# Reshaping a minibinder against an RMI2-like protein

The surface our binder covers has a sheet at its centre, where tryptophan, tyrosine and lysine side chains lie exposed. Loops border it, and nearby runs a helix mixing greasy and acidic residues. It belongs to a RecQ-mediated genome instability protein 2-like protein from Branchiostoma.

Here is the target: MGEKWKVPARKLFISQLAGGTQLAPGTSNSVGAAGTTLWHVQLNPISTKAWDVNLVWVQGTVVDCDVAGDWLTMDDGQGMAKVEQINSIPKARKNFDKGMYVMVVGYVLQCGTRPVLKAVKVQDLTNHVNHKVMWSLEVTDLQKY

And here is the starting binder, 94 residues long: MKDKKYNFTDEEILHIKNAFLDEIKYYMALVKKVLKKSKKLKKQGKKIEPLVKELEKIKDREKLDEKFDEIMEKINEYDDIANEAFDEIVKLLQ

Structure prediction before any mutation:
């Protein structure tokens, strides 16, 4: 199948989505899902290093959440993102509480100072303190090259 | 498919599967670098490899999640057993 045009999933700090710009969507309209939009993201304002992103991994603390569990807002210490459509994924958790630490895999729907992600996976890592410590190191490690 | 609540295309499912495989490979590579001679790591690696091959064949969105969670739970067992391994991974990434 024709999956070669899709970029790999990227680990990012939420603030790195602030300046993301949408790539011309008409050039890759052969995929009709919400995950077809590519965003050009500069990883560092000083560096010329940039990625084209589509599916992303983020981790952070829940700071606001929907009563029905369909959206949440998370803060990774560098930025805040809204995560939507959680009830549309497998094994959707119905209840989130402020202070939970979560991992989110999602498609970028909107870049900006409050980016919006379409949920693919949301996992509670509150009791996995090592993953919280590792996160910034993982993101930095994978962005070196 | 009789259940429509998971509206992912086949291309999206493949994309997600590749993301899960990359995550598994990343953590396994880190663990291998810090625990090269551990009998426990070698034995656990043999348990994980068949599960990764099963994940590669999964086309169903819900089963993909279940298999990914199963594999990551087994990888996380190393963290629970070996605080020294965690400290060494942190040093490696700095």
């Amino acid at each position: 199948m024709g999956e070669k045009w899709k970029v790999p999933a990227r680990k990012l700090f939420i603030s790195q989505l602030a300046g993301g710009t949408q790539l011309a969507p008409g050039t890759s309209n052969s995929v009709g899902a919400a995950g077809t939009t590519l965003w050009h993201v500069q990883l560092n304002p000083i560096s010329t290093k940039a990625w084209d992103v589509n599916l992303v991994w983020v981790q952070g603390t829940v700071v606001d959440c929907d009563v029905a569990g369909d959206w949440l807002t998370m803060d990774d210490g560098q930025g805040m993102a809204k995560v939507e459509q959680i009830n549309s994924i497998p094994k959707a958790r119905k209840n989130f509480d402020k202070g939970m630490y979560v991992m989110v895999v999602g498609y970028v729907l909107q870049c900006g100072t409050r980016p919006v992600l379409k949920a693919v996976k949301v996992q509670d890592l509150t009791n996995h303190v090592n993953h919280k410590v590792m996160w910034s190191l993982e993101v930095t490690d994978l962005q070196k090259y | 498919m009789k259940d429509k609540k998971y509206n992912f295309t086949d291309e999206e499912i493949l994309h997600i599967k590749n993301a899960f495989l990359d995550e598994i490979k990343y953590y396994m590579a880190l663990v291998k670098k810090v625990l090269k001679k551990s009998k426990k790591l070698k034995k656990q690696g043999k348990k994980i490899e068949p599960l990764v091959k099963e994940l590669e064949k999964i086309k169903d969105r819900e089963k993909l999640d279940e298999k990914f969670d199963e594999i990551m739970e087994k990888i996380n067992e190393y963290d629970d057993i070996a605080n020294e391994a965690f400290d060494e991974i942190v040093k490696l990434l700095q």

The binder meets this surface with its first and third helices and its N-terminal loop. Every structure and binding effect we discuss is computed rather than measured. We compare each mutant with the baseline, the best design so far. The residues being replaced are always the binder's, and their partners are the target's.

## Valine in place of Ala19, alanine in place of Ile89

Ala19, in the first helix, only grazes Ala9, Leu55 and Trp57. Ile89, in the third, rests on Met134. Together the replacements are predicted to be harmful. Valine presses against all three neighbours and alanine still reaches Met134, but the binder's Phe20 loses Trp57. Perhaps the branched valine crowds that spot.

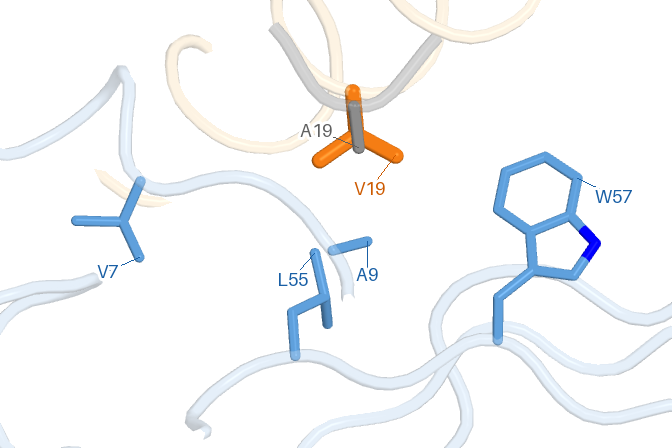
Valine in place of Ala19 near Val7, Ala9, Leu55 and Trp57, with the old side chain gray, the new one orange and target residues blue. The close-ups each come from a single predicted structure, whose polar contacts are dashed; the text goes by what most predictions agree on, which may be fewer bonds.

## Aspartate in place of Glu12, tryptophan in place of Tyr26, tyrosine in place of Phe86

On the first helix, Glu12 lies against Tyr107, while Tyr26 covers Glu138 and Leu142 and hydrogen-bonds to Asp141. On the third, Phe86 covers Asn130, Val133 and Met134. Predicted binding is reduced. Aspartate turns to Ala33 and Ala34, tryptophan adds Met134 but loses the Asp141 bond, and tyrosine merely brushes Met134. Any of these losses could matter.

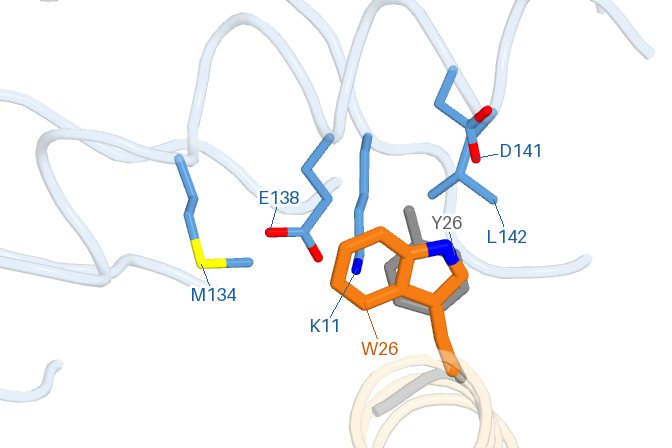
Tryptophan in place of Tyr26, with Lys11, Met134, Glu138, Asp141 and Leu142.

## Phenylalanine in place of His15, histidine in place of Tyr26

His15, in the first helix, touches Asn54 and Leu55 and hydrogen-bonds to Tyr107 and the Val7 backbone. Tyr26 has its bond to Asp141. This pair is expected to hurt. Phenylalanine finds Trp5, Leu55 and Tyr107, but its ring has no polar atoms to keep those bonds. Histidine trades Asp141 for Lys11. The lost bonds are a plausible cause.

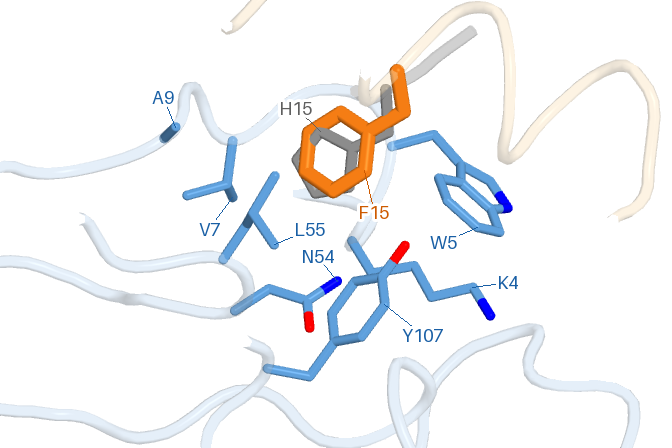
Phenylalanine in place of His15, with Trp5, Val7, Asn54, Leu55 and Tyr107.

## Aspartate in place of Glu11, methionine in place of Glu23

Both sit in the first helix. Glu11 skims Trp5. Glu23 lies on Trp57 and forms a salt bridge with Lys11, close to the like-charged Glu138. The result is a predicted loss. Aspartate has no steady partner, and methionine spreads over Trp57, Met103 and Val105. That greasy contact may not repay the missing bridge and the hydrogen bonds lost by the binder's Tyr26 and Tyr27.

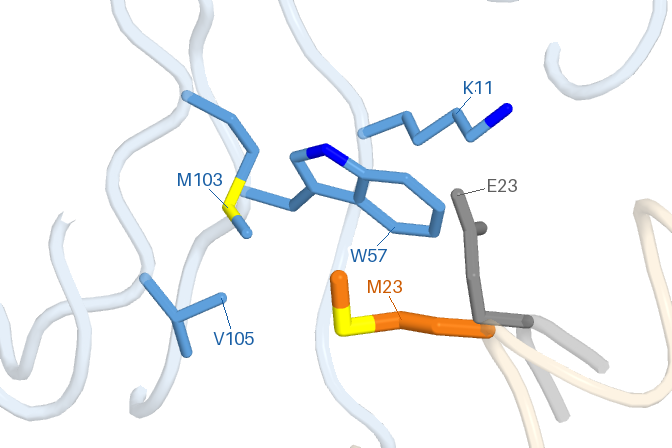
Methionine in place of Glu23, with Lys11, Trp57, Met103 and Val105.

## Phenylalanine in place of Leu14, lysine in place of Glu23

Leu14, in the first helix, has no steady partner, while Glu23 sits between Lys11 and Glu138. The mutant is predicted to be tolerated. Phenylalanine just reaches Trp5. Lysine stays on Trp57 and bridges to Glu138, so one salt bridge may simply stand in for another.

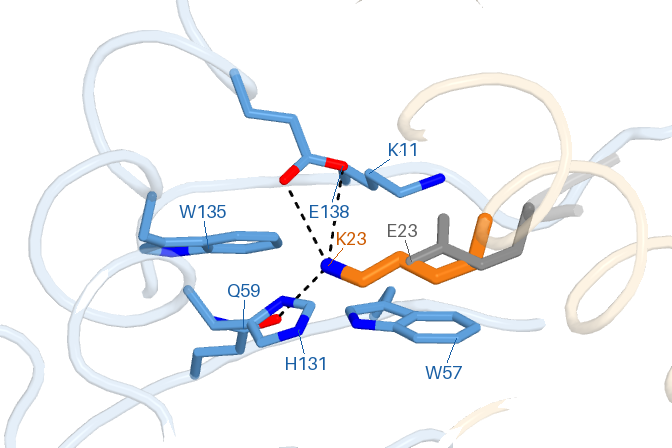
Lysine in place of Glu23, with Lys11, Trp57 and Glu138.

## Serine in place of Lys5, lysine in place of Glu23, glutamine in place of Arg61

Lys5, in the loop, holds nothing steadily, and Glu23 pairs with Lys11. Arg61, in the third helix, leans on Pro90 and hydrogen-bonds to the Val120 backbone. This combination is predicted to be damaging. Serine grazes Ser88, lysine again finds Glu138, and the shorter glutamine loses the backbone bond. Since this lysine appeared harmless earlier, suspicion falls on the removal of Arg61.

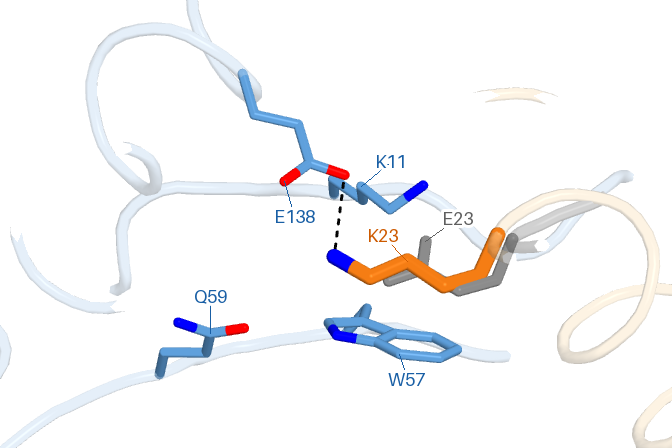
Lysine in place of Glu23, with Lys11, Trp57, Gln59 and Glu138.

## Histidine in place of Lys5, glutamine in place of Asp69

Lys5 has no regular partner, whereas Asp69, in the third helix, forms a salt bridge with Lys121. Predicted binding is essentially unchanged. Histidine also stays free, and glutamine hydrogen-bonds to Gln123, which may offset the lost bridge.

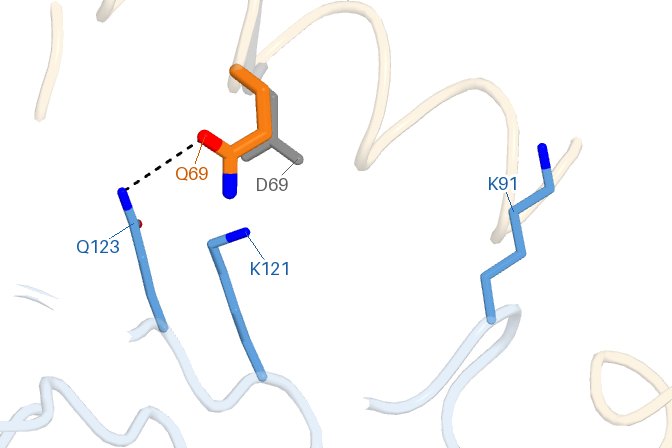
Glutamine in place of Asp69, with Lys91, Lys121 and Gln123.

## Lysine in place of Leu14, tyrosine in place of Asp22

Here in the first helix, Leu14 makes no lasting contact and Asp22 only brushes Pro8. The replacements are predicted to be harmless. Lysine skims Trp5 and tyrosine settles against Pro8. Contact at this rim seems to count for little.

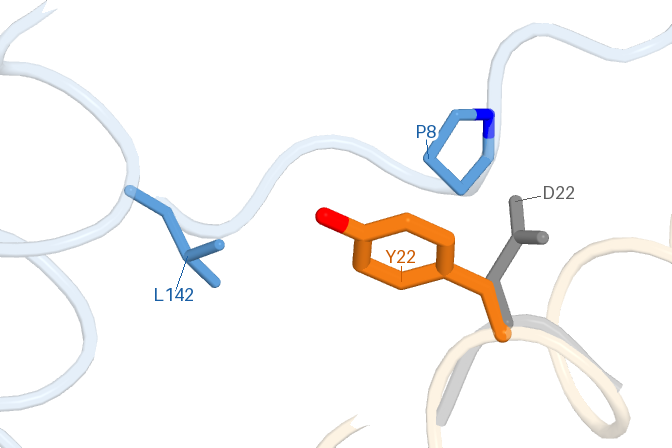
Tyrosine in place of Asp22, with Pro8 and Leu142.

## Glutamine in place of Glu66, aspartate in place of Phe68

In the third helix, Glu66 grazes Lys91, and Phe68 lies against Trp57 and Lys121. We get a predicted loss. Glutamine behaves much like glutamate. Aspartate bridges to Lys121 but leaves Trp57, as does the binder's Phe20. A charge is probably a poor substitute for a ring in this aromatic cluster.

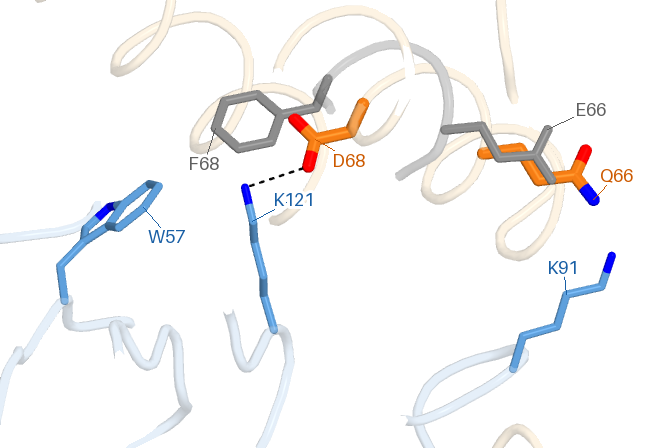
Aspartate in place of Phe68 and glutamine in place of Glu66, with Trp57, Lys91 and Lys121.

## Asparagine in place of Glu12, phenylalanine in place of Asn76

Glu12 rests on Tyr107, and Asn76, in the third helix, hydrogen-bonds to His131. This mutant is predicted to be advantageous, and it becomes the baseline. Asparagine keeps the Tyr107 contact and adds a hydrogen bond, while phenylalanine lays its ring against His131. Either could supply the gain, which comes even though the binder's Asp65 loses its bridge to Lys121.

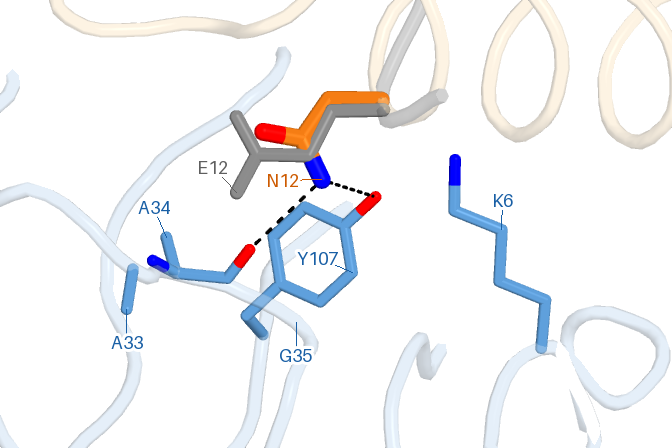
Asparagine in place of Glu12, with Lys6, Ala33, Ala34, Gly35 and Tyr107.

## Alanine in place of Glu11, leucine in place of Glu62, leucine in place of Ala82

Glu11 now brushes Met1 and Glu3. In the third helix, Glu62 touches Pro90 and bridges to Lys91, and Ala82 grazes Asn130. The predicted loss is large. The mutant cannot be placed reliably on the target, so we have no contacts to explain why.

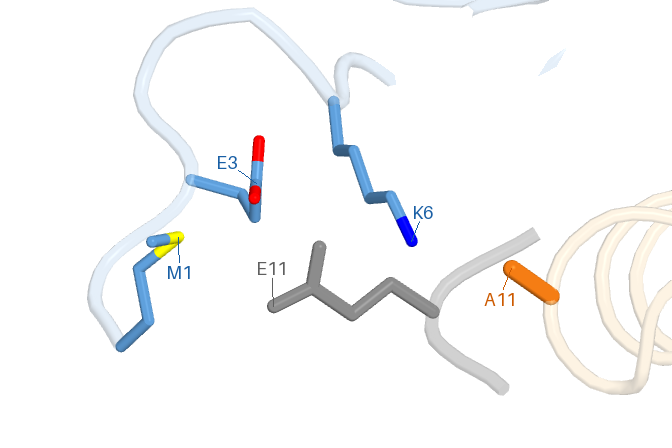
Alanine in place of Glu11, with the mutant laid onto the earlier design's pose near Met1, Glu3 and Lys6.

## Serine in place of Ala19, threonine in place of Phe86

Ala19 sits lightly by Trp57, and Phe86 spans Asn130, Val133 and Met134. The pair is predicted to be tolerated. Serine hydrogen-bonds to Trp57, and threonine keeps only Met134. The full ring may be dispensable, or serine may compensate.

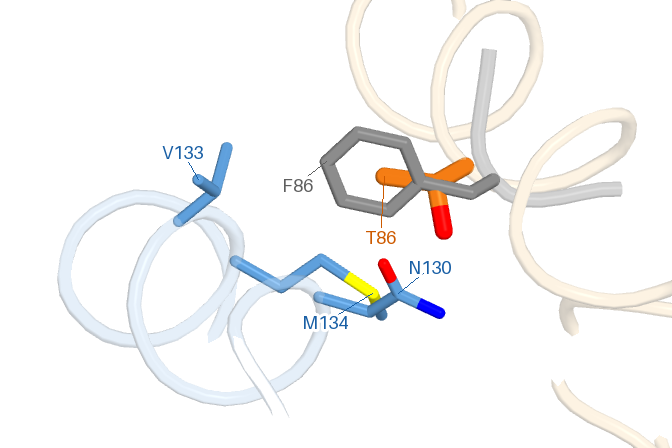
Threonine in place of Phe86, with Asn130, Val133 and Met134.

## Tyrosine in place of Phe20, arginine in place of Tyr27, asparagine in place of Asp65

On the first helix, Phe20 contacts Trp57 and Lys121, while Tyr27 touches Met134 and hydrogen-bonds to Glu138. Asp65, on the third, skims the target's Ile89 and Lys121. Predicted binding stays about level. Tyrosine keeps both partners, and asparagine remains peripheral. Arginine bonds to His131 and bridges to Glu138, a benefit that repulsion from Lys11 may cancel.

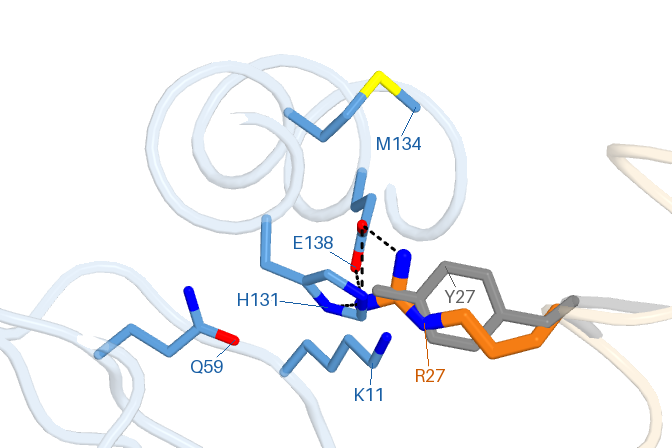
Arginine in place of Tyr27, with Lys11, His131, Met134 and Glu138.

## Glutamine in place of Tyr26, aspartate in place of Phe76, aspartate in place of Glu84

Tyr26 bonds to Asp141, Phe76 rests on His131, and Glu84, in the third helix, has no steady partner. These replacements are expected to hurt. The binder shifts, glutamine swaps Asp141 for Lys11, and Asp76 bonds to Asn130 and His131, while Asp84 stays free. Polar contacts apparently fail to make up for two lost rings.

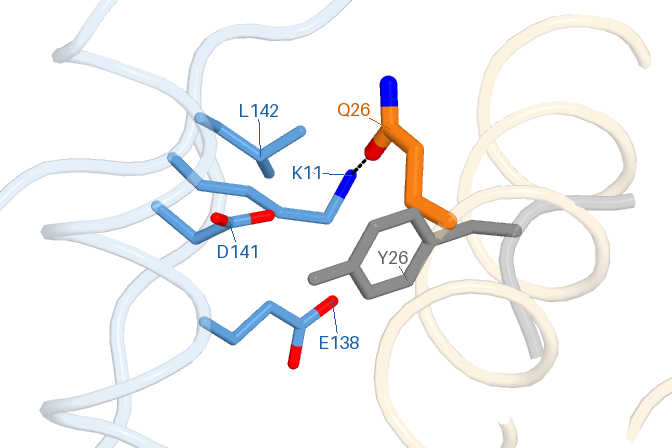
Glutamine in place of Tyr26, with Lys11, Glu138, Asp141 and Leu142.

## Phenylalanine in place of His15, tyrosine in place of Phe86

His15 bonds to Val7 and Tyr107, and Phe86 covers its patch around Met134. The mutant is predicted to be harmful. Phenylalanine touches just Lys6, and tyrosine just Val133. Each has now appeared in two predicted losses, suggesting a poor fit, though neither has been tried alone.

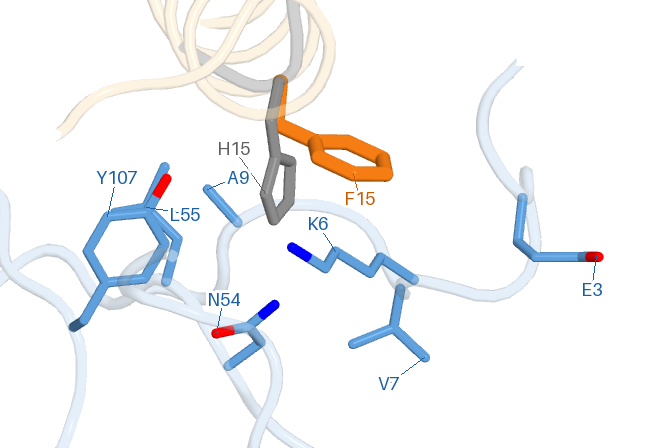
Phenylalanine in place of His15, with Lys6, Val7, Leu55 and Tyr107.

## Tyrosine in place of Phe8, aspartate in place of Glu23, isoleucine in place of Leu30

Phe8, in the loop, lies against Lys118 and Val120. Glu23 bridges to Lys11, and Leu30, in the first helix, grazes Met134. Predicted binding is improved, and this mutant becomes the baseline. Tyrosine hydrogen-bonds to the Ser88 backbone. The shorter aspartate keeps the bridge and Trp57 while nestling against Lys11, and isoleucine has no steady partner. The binder's Phe76 also gains Leu125 and His128. A closer overall fit may be responsible, but we cannot single out one replacement.

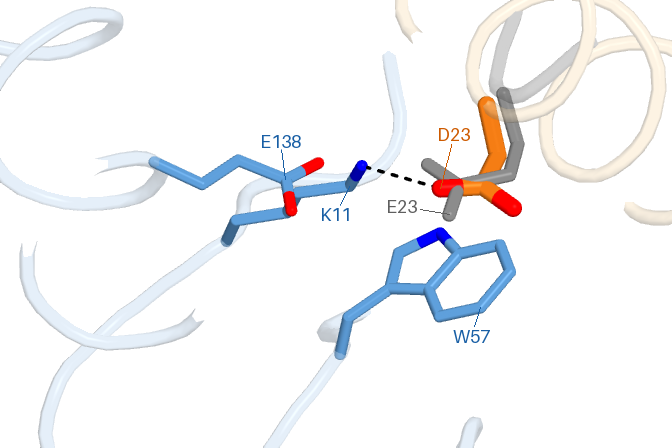
Aspartate in place of Glu23, with Lys11, Trp57 and Glu138.

## Valine in place of Ala19, tyrosine in place of Asp23, tryptophan in place of Phe86

Ala19 and Asp23 both touch Trp57, Asp23 bridges to Lys11, and Phe86 lies on the target's helix. This set is predicted to be severely damaging. Valine adds Ala9, tyrosine exchanges the bridge for a bond to His131, and tryptophan keeps all three partners. Meanwhile the binder's Asn12 and His15 lose their bonds to Tyr107, and its Phe20 leaves Trp57. Added bulk plausibly unseats the first helix.

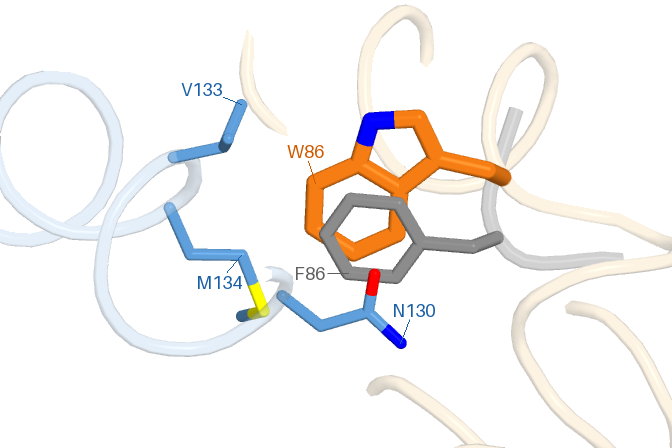
Tryptophan in place of Phe86, with Asn130, Val133 and Met134.

## What this target wants

The best design carries Tyr8, Asn12, Asp23, Ile30 and Phe76. Its predicted binding is far better than that of the start, and its interface is modelled with confidence.

Its sequence is: MKDKKYNYTDENILHIKNAFLDDIKYYMAIVKKVLKKSKKLKKQGKKIEPLVKELEKIKDREKLDEKFDEIMEKIFEYDDIANEAFDEIVKLLQ

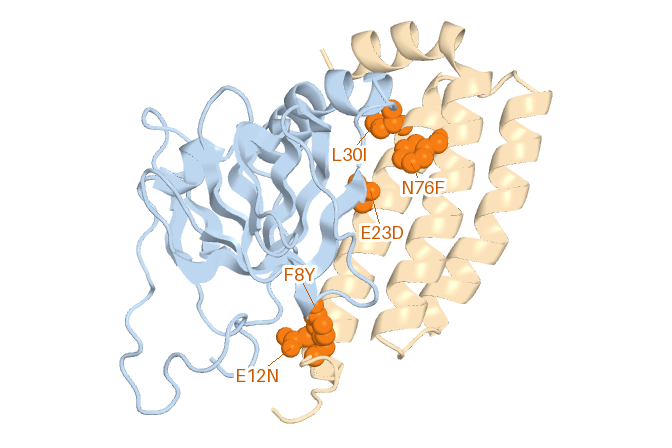
The whole final complex, with the target pale blue, the binder pale orange and the side chains that differ from the start as orange spheres.

Because replacements always came in groups, these lessons are inferences. Around the target's Trp57 and Lys121, the predictions favor rings at binder positions 20 and 68, a small residue at 19, and a charged one at 23, where the best design has aspartate. They favor hydrogen-bonding side chains elsewhere: Tyr8 and Arg61 to the target's backbone, Asn12 and His15 to its Tyr107, and Tyr26 to its Asp141.

Along the target's helix, they favor Phe76 against His131, with the binder's Phe86, Ile89, Val90 and Leu93 covering the greasy stretch around Met134 and Leu137. Binder positions 14, 22, 27, 65 and 69 look more forgiving.

The predictions argue against valine at 19, phenylalanine at 15, bulky neutral residues at 23, rings larger than phenylalanine at 86, and aspartate at 68 or 76. Here, an added contact seldom seems worth disturbing the neighbouring hydrogen bonds and aromatic packing.